# Sixty-four residues against a HicB-like antitoxin, one change at a time

The surface this minibinder covers has three parts: the side of a helix, a stretch of beta strands, and a loop that leads into one of those strands. It mixes nonpolar side chains and exposed backbone with several acidic residues. It belongs to a HicB-like antitoxin domain-containing protein from Staphylococcus delphini.

The target sequence: MKYHFYAVLQQEGTDYNVYFPDLPGVITCGSDIEEAVFMAQDALKGHLFVMEDDNDAIPRPSKFQELMNNLDTNEQLQLVTVETYQ

The starting binder: MTEWEILQLKAFRAFNHGDVKGLEEVIKEVKESGLSDYDRKMHVKIVSRIKEQLEEILEELANN

All structures and outcomes here are computed predictions, and no binding has been measured in an experiment.

The binder's first helix lies against the target helix around Asp42 to Val50 and reaches the loop at Pro24 and Gly25. Its third helix covers the strands at Asn17 and Ile27 to Cys29. Each candidate makes one change to the baseline, meaning the best design so far, and is compared with it.

## Candidate 1: p.Phe12Ile

With p.Phe12Ile in the binder's first helix, the modelled interface deteriorates. Phe12 rests against Ala43, Gly46 and His47 of the target, where the glycine leaves room for a broad, flat ring. A shorter, branched isoleucine probably cannot fill that space. The prediction is too uncertain to place the new side chain, and the starting design remains the baseline.

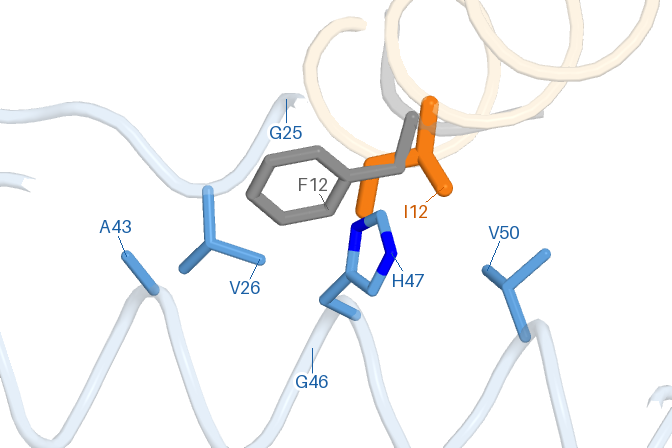
The p.Phe12Ile change near target Ala43, Gly46 and His47, with the old side chain in gray, the new one in orange and target residues in blue. Each close-up shows one of several predicted models, with close polar atoms joined by dashes; the text follows the consensus of the predictions, so the two can differ.

## Candidate 2: p.Leu9Ile

The modelled interface improves with p.Leu9Ile, one turn earlier in the same helix. Leucine touches the target's Gly46, Phe49 and Val50, while isoleucine keeps only Phe49 and Val50. Elsewhere, binder Lys45 loses its hydrogen bond to target Asn17. Isoleucine may fit this greasy patch more neatly, though the contacts alone do not explain the gain. Ile9 joins the baseline.

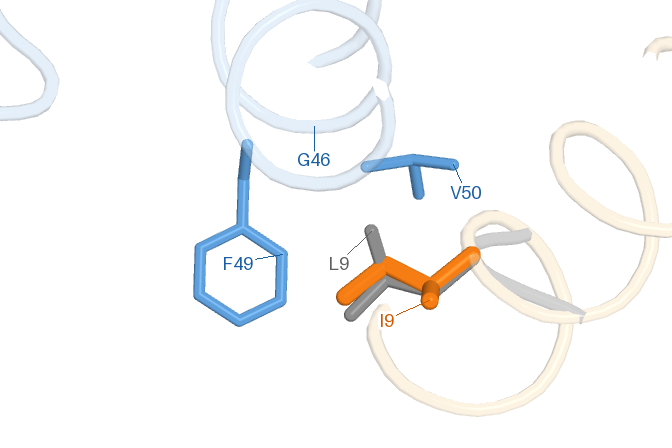
The p.Leu9Ile change beside target Gly46, Phe49 and Val50.

## Candidate 3: p.Val30Ile

Next comes p.Val30Ile, and the modelled interface deteriorates sharply. Position 30 lies in the binder's second helix, where neither residue makes lasting contact with the target. The extra carbon might affect how the binder's helices sit together, but nothing at the interface accounts for the result. The baseline keeps valine.

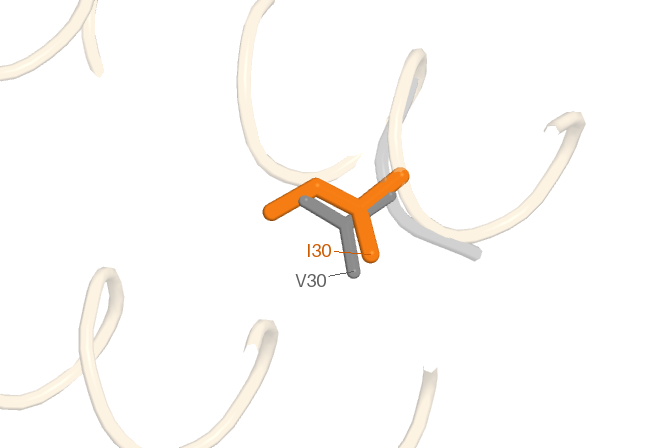
The p.Val30Ile change, with no target residue near enough to be drawn.

## Candidate 4: p.Arg49Met

In the third helix, p.Arg49Met improves the modelled interface. Arginine forms a salt bridge with target Glu12, hydrogen bonds to Asn17, and lies against Asn17 and Ile27. Methionine gives up the polar interactions, keeps the packing and extends it to Cys29, while binder Lys45 regains its bond to Asn17. A flexible, nonpolar chain appears to suit the face of these strands better than a charged one. Met49 is carried forward with Ile9.

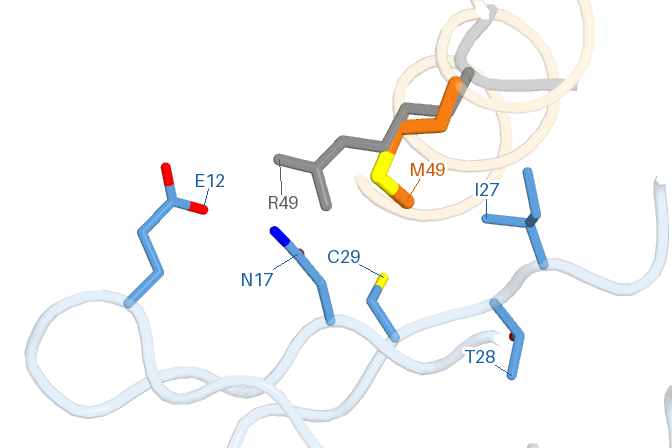
The p.Arg49Met change among target Glu12, Asn17, Ile27 and Cys29.

## Candidate 5: p.Phe15Trp

The larger ring of p.Phe15Trp makes the modelled interface deteriorate. Like phenylalanine, tryptophan covers the target loop at Pro24 and Gly25, and it adds a hydrogen bond to the Pro24 backbone. Binder Trp4 also gains a bond to target Asp42, while Lys45 loses its bond to Asn17. The added bulk may shift the binder enough to outweigh the new interactions. Phe15 stays.

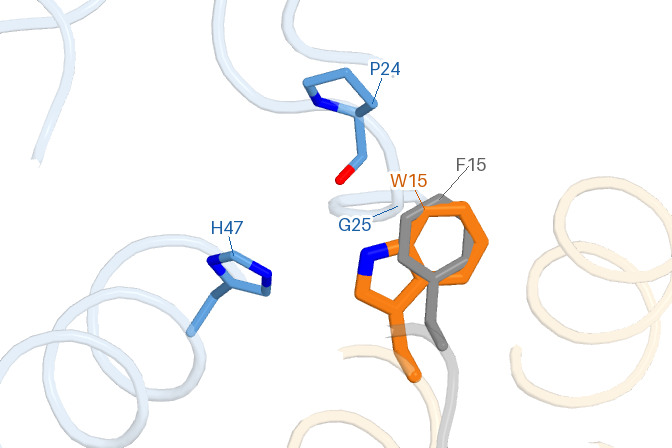
The p.Phe15Trp change beside target Pro24, Gly25 and His47.

## Candidate 6: p.Gln53Ile

A large deterioration of the modelled interface follows p.Gln53Ile. From the third helix, glutamine hydrogen bonds to the backbone of target Gly25 and leans on Ile27. Isoleucine retains only the Ile27 contact. Binder Tyr38 now touches target Glu35, and the Lys45 bond to Asn17 disappears. A short side chain that branches close to the backbone may lack the reach this spot needs. The change is dropped.

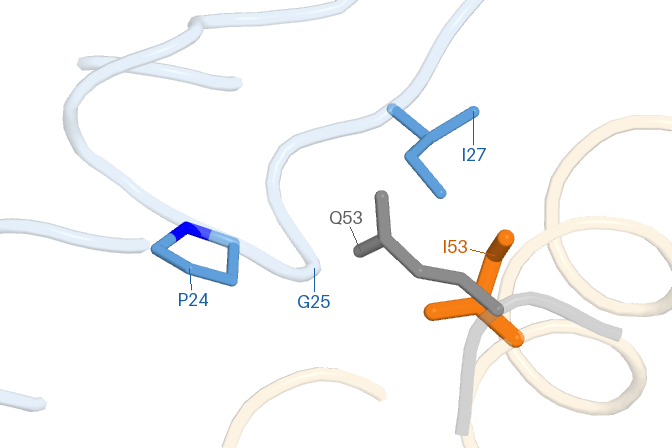
The p.Gln53Ile change near target Pro24, Gly25 and Ile27.

## Candidate 7: p.Ile46Phe

With p.Ile46Phe, the modelled interface deteriorates badly. Ile46, in the third helix, sits on the target's strand at Thr28 and Cys29. The variant has no reliably predicted binding position, so the ring's contacts are unknown. Plausibly it is too large for a space that isoleucine already fills. The baseline keeps Ile46.

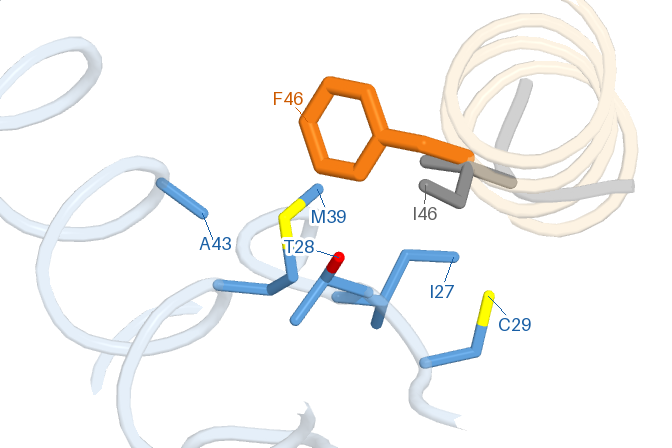
The p.Ile46Phe change near target Thr28, Cys29, Met39 and Ala43.

## Candidate 8: p.Phe15Thr

The modelled interface deteriorates steeply with p.Phe15Thr. Where phenylalanine covers target Pro24 and Gly25, the small, polar threonine only grazes them. The binder's third helix picks up contacts with that loop, Ile50 with Gly25 and both Gln53 and Ile57 with Pro24. These apparently cannot replace a ring lying against proline, and Phe15 is retained.

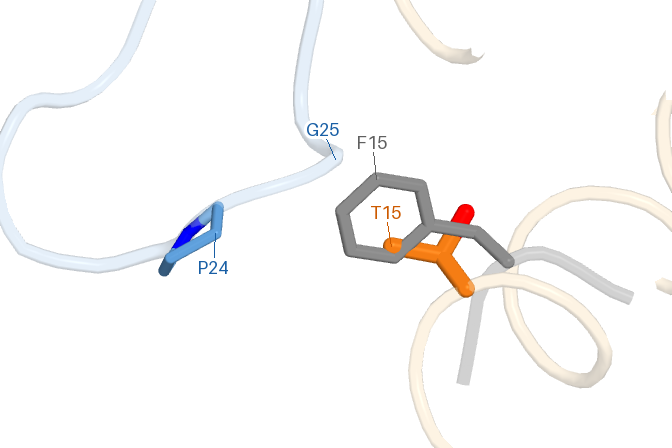
The p.Phe15Thr change at target Pro24 and Gly25.

## Candidate 9: p.Gln8Lys

Adding a positive charge with p.Gln8Lys causes a marked deterioration of the modelled interface. Gln8, in the first helix, hydrogen bonds to target Asp42 and nestles against Ala43. Lysine makes a salt bridge with Asp42 but leaves Ala43, and binder Arg13 comes away from target Val50. The close fit of the neutral amide seems to matter more than pairing charges. Glutamine stays.

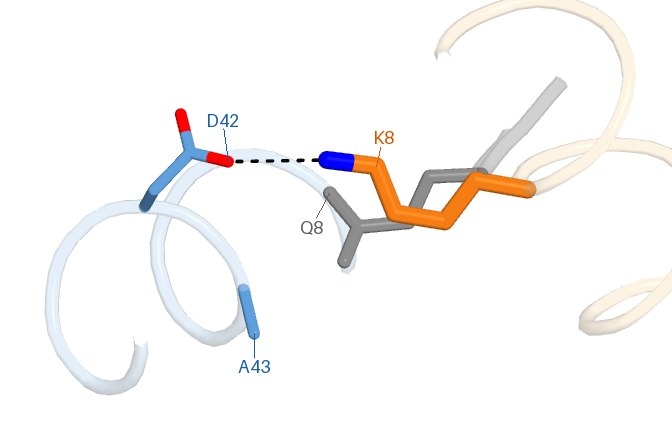
The p.Gln8Lys change beside target Asp42 and Ala43.

## Candidate 10: p.Lys45Glu

The charge reversal p.Lys45Glu leaves the modelled interface essentially unchanged. Lys45, in the third helix, has a salt bridge to target Glu12 and a hydrogen bond to Asn17, whereas glutamate merely brushes Asn17. Those polar links probably contribute little, perhaps because water competes for them. With nothing gained, the baseline keeps lysine.

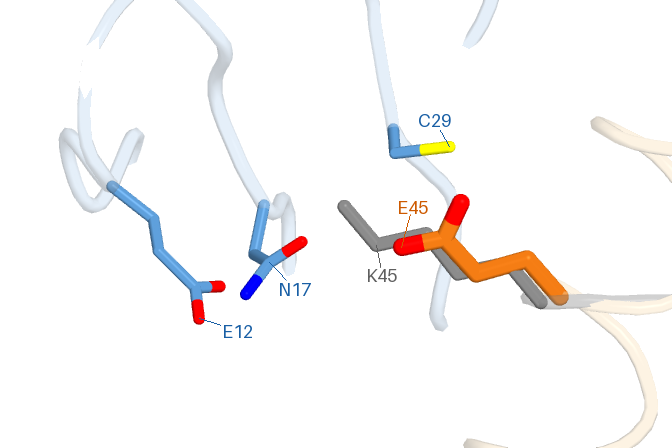
The p.Lys45Glu change near target Glu12, Asn17 and Cys29.

## Candidate 11: p.Phe15Tyr

Although p.Phe15Tyr adds only a hydroxyl group, the modelled interface deteriorates strongly. The ring still lies on target Pro24 and Gly25. Elsewhere, binder Trp4 bonds to Asp42, Tyr38 meets Glu35 and Met49 meets Thr28, while Ile50 loses its hold on Ile27. The hydroxyl may be hard to accommodate without moving the binder, though the contacts do not explain so large a drop. Phenylalanine, which fares better than tryptophan, threonine or tyrosine here, remains.

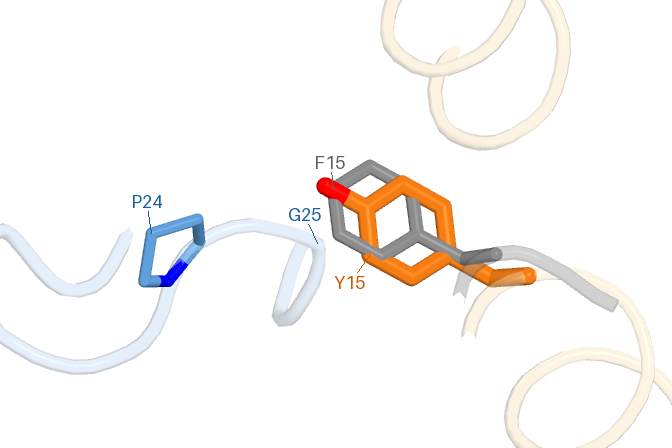
The p.Phe15Tyr change at target Pro24 and Gly25.

## Candidate 12: p.Ile50Lys

For p.Ile50Lys, the modelled interface deteriorates severely. Binder Ile50, in the third helix, meets target Ile27 in a hydrophobic contact. With lysine, the prediction no longer settles on a trustworthy arrangement of the complex. The cost of putting a charge against this nonpolar surface is a likely reason, and Ile50 is kept.

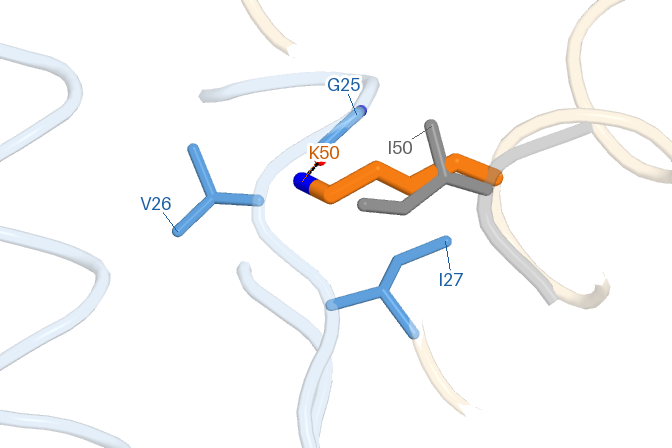
The p.Ile50Lys change beside target Gly25, Val26 and Ile27.

## Candidate 13: p.Gln53Met

The modelled interface holds about level with p.Gln53Met. Methionine loses glutamine's hydrogen bond to the target's Gly25 backbone, but keeps Ile27 and reaches Pro24. Binder Tyr38 again touches Glu35. Since both methionine and isoleucine lack that bond, its loss alone cannot explain candidate 6. A long, flexible side chain looks like the common requirement. Gln53 stays in the baseline.

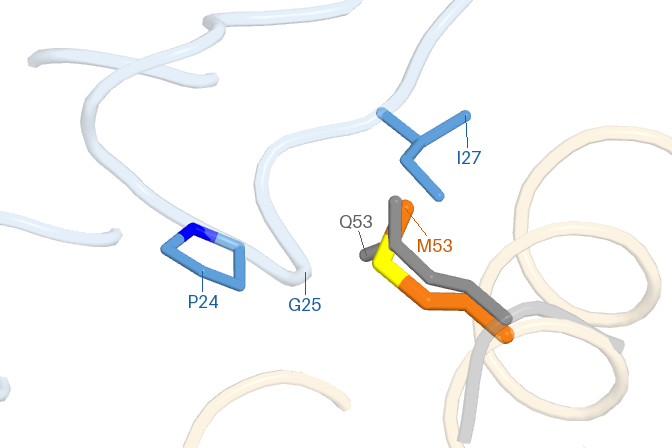
The p.Gln53Met change near target Pro24, Gly25 and Ile27.

## Candidate 14: p.Gln8Arg

Under p.Gln8Arg, the modelled interface deteriorates heavily. Arginine, like lysine, trades glutamine's hydrogen bond for a salt bridge with target Asp42 and gives up the contact with Ala43. The matching results suggest that long, positive side chains fit poorly here despite the neighboring acid. The change is discarded.

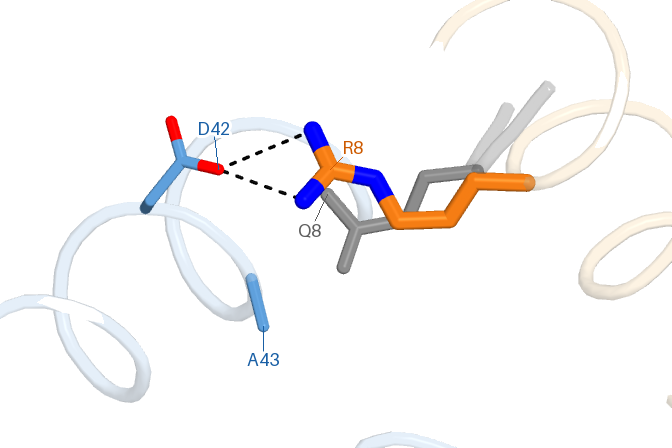
The p.Gln8Arg change beside target Asp42 and Ala43.

## Candidate 15: p.Val30Ile

Tried on the current baseline, p.Val30Ile improves the modelled interface. Position 30 still has no persistent contact with the target, but binder Phe12 now also reaches target Val26. Subtle repacking within the binder could be responsible. The only sequence difference from candidate 3 is Met49 in place of arginine, so the effect seems to depend on that background, though the contacts do not show how. Ile30 enters the baseline.

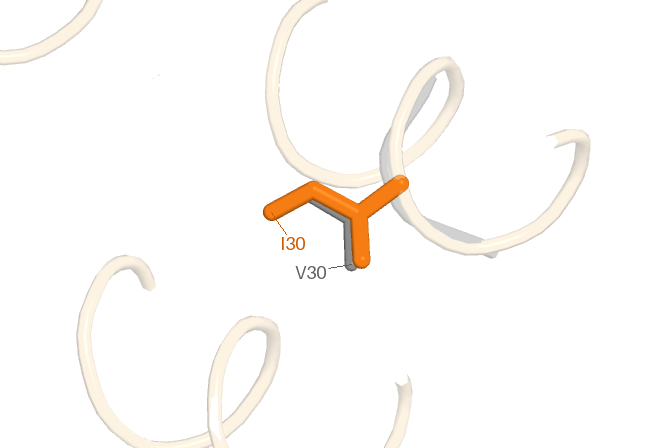
The p.Val30Ile change in the second helix, with no target residue close enough to show.

## Candidate 16: p.Phe12Ile

On this baseline, p.Phe12Ile makes the modelled interface deteriorate greatly. Phenylalanine spans target Val26, Ala43, Gly46 and His47, whereas isoleucine touches only His47 and Val50. Binder Gln8 also loses both Asp42 and Ala43. Together with candidate 1, this suggests that the ring anchors the first helix and helps hold its neighbors in place. Phe12 stays.

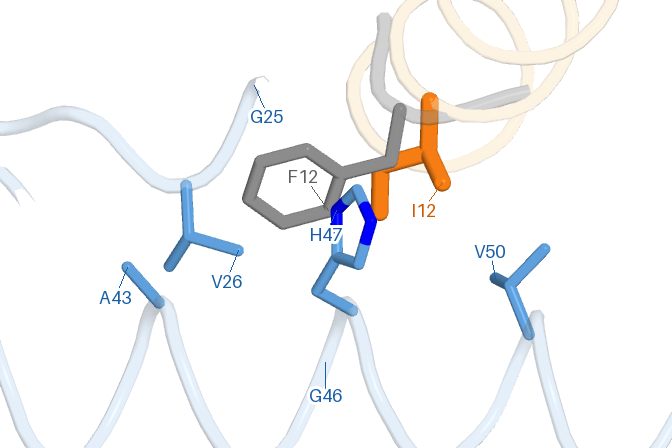
The p.Phe12Ile change among target Val26, Ala43, Gly46, His47 and Val50.

## The resulting design

The best design is candidate 15, carrying p.Leu9Ile + p.Val30Ile + p.Arg49Met. Its modelled interface is greatly improved over the start and is predicted with confidence.

Its sequence: MTEWEILQIKAFRAFNHGDVKGLEEVIKEIKESGLSDYDRKMHVKIVSMIKEQLEEILEELANN

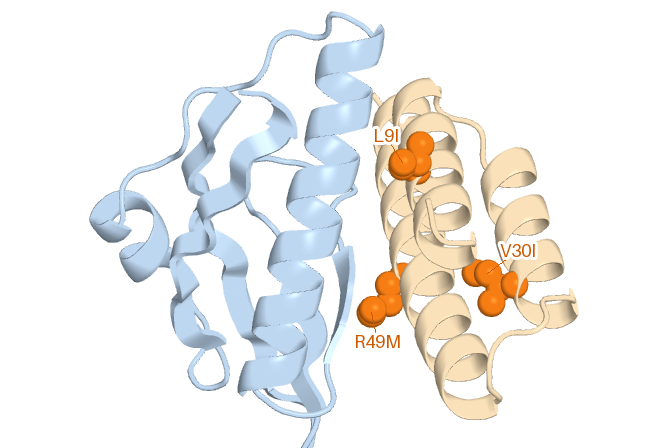
The whole final complex, with the target in pale blue, the binder in pale orange and the side chains that differ from the start as orange spheres.

## What this target wants from a binder

The predictions favor closely fitted, mostly nonpolar packing. On the binder's first helix, that means phenylalanine at 12, between target Val26 and the helix around Gly46, and phenylalanine at 15, over Pro24 and Gly25. Isoleucine at 9 suits target Phe49 and Val50, and neutral glutamine at 8 suits Asp42 and Ala43.

On the third helix, they favor isoleucine at 46 and 50 and methionine at 49, covering target Ile27 to Cys29. Position 53 takes a long, flexible side chain, either glutamine or methionine, while 45 tolerates either charge. Away from the interface, isoleucine at 30 is favored only alongside Met49.

They argue against isoleucine at 12 or 53, a smaller, bulkier or hydroxylated replacement at 15, a ring at 46, and positive charge at 8 or 50. On this surface, a new salt bridge or hydrogen bond is not predicted to make up for a poorer fit.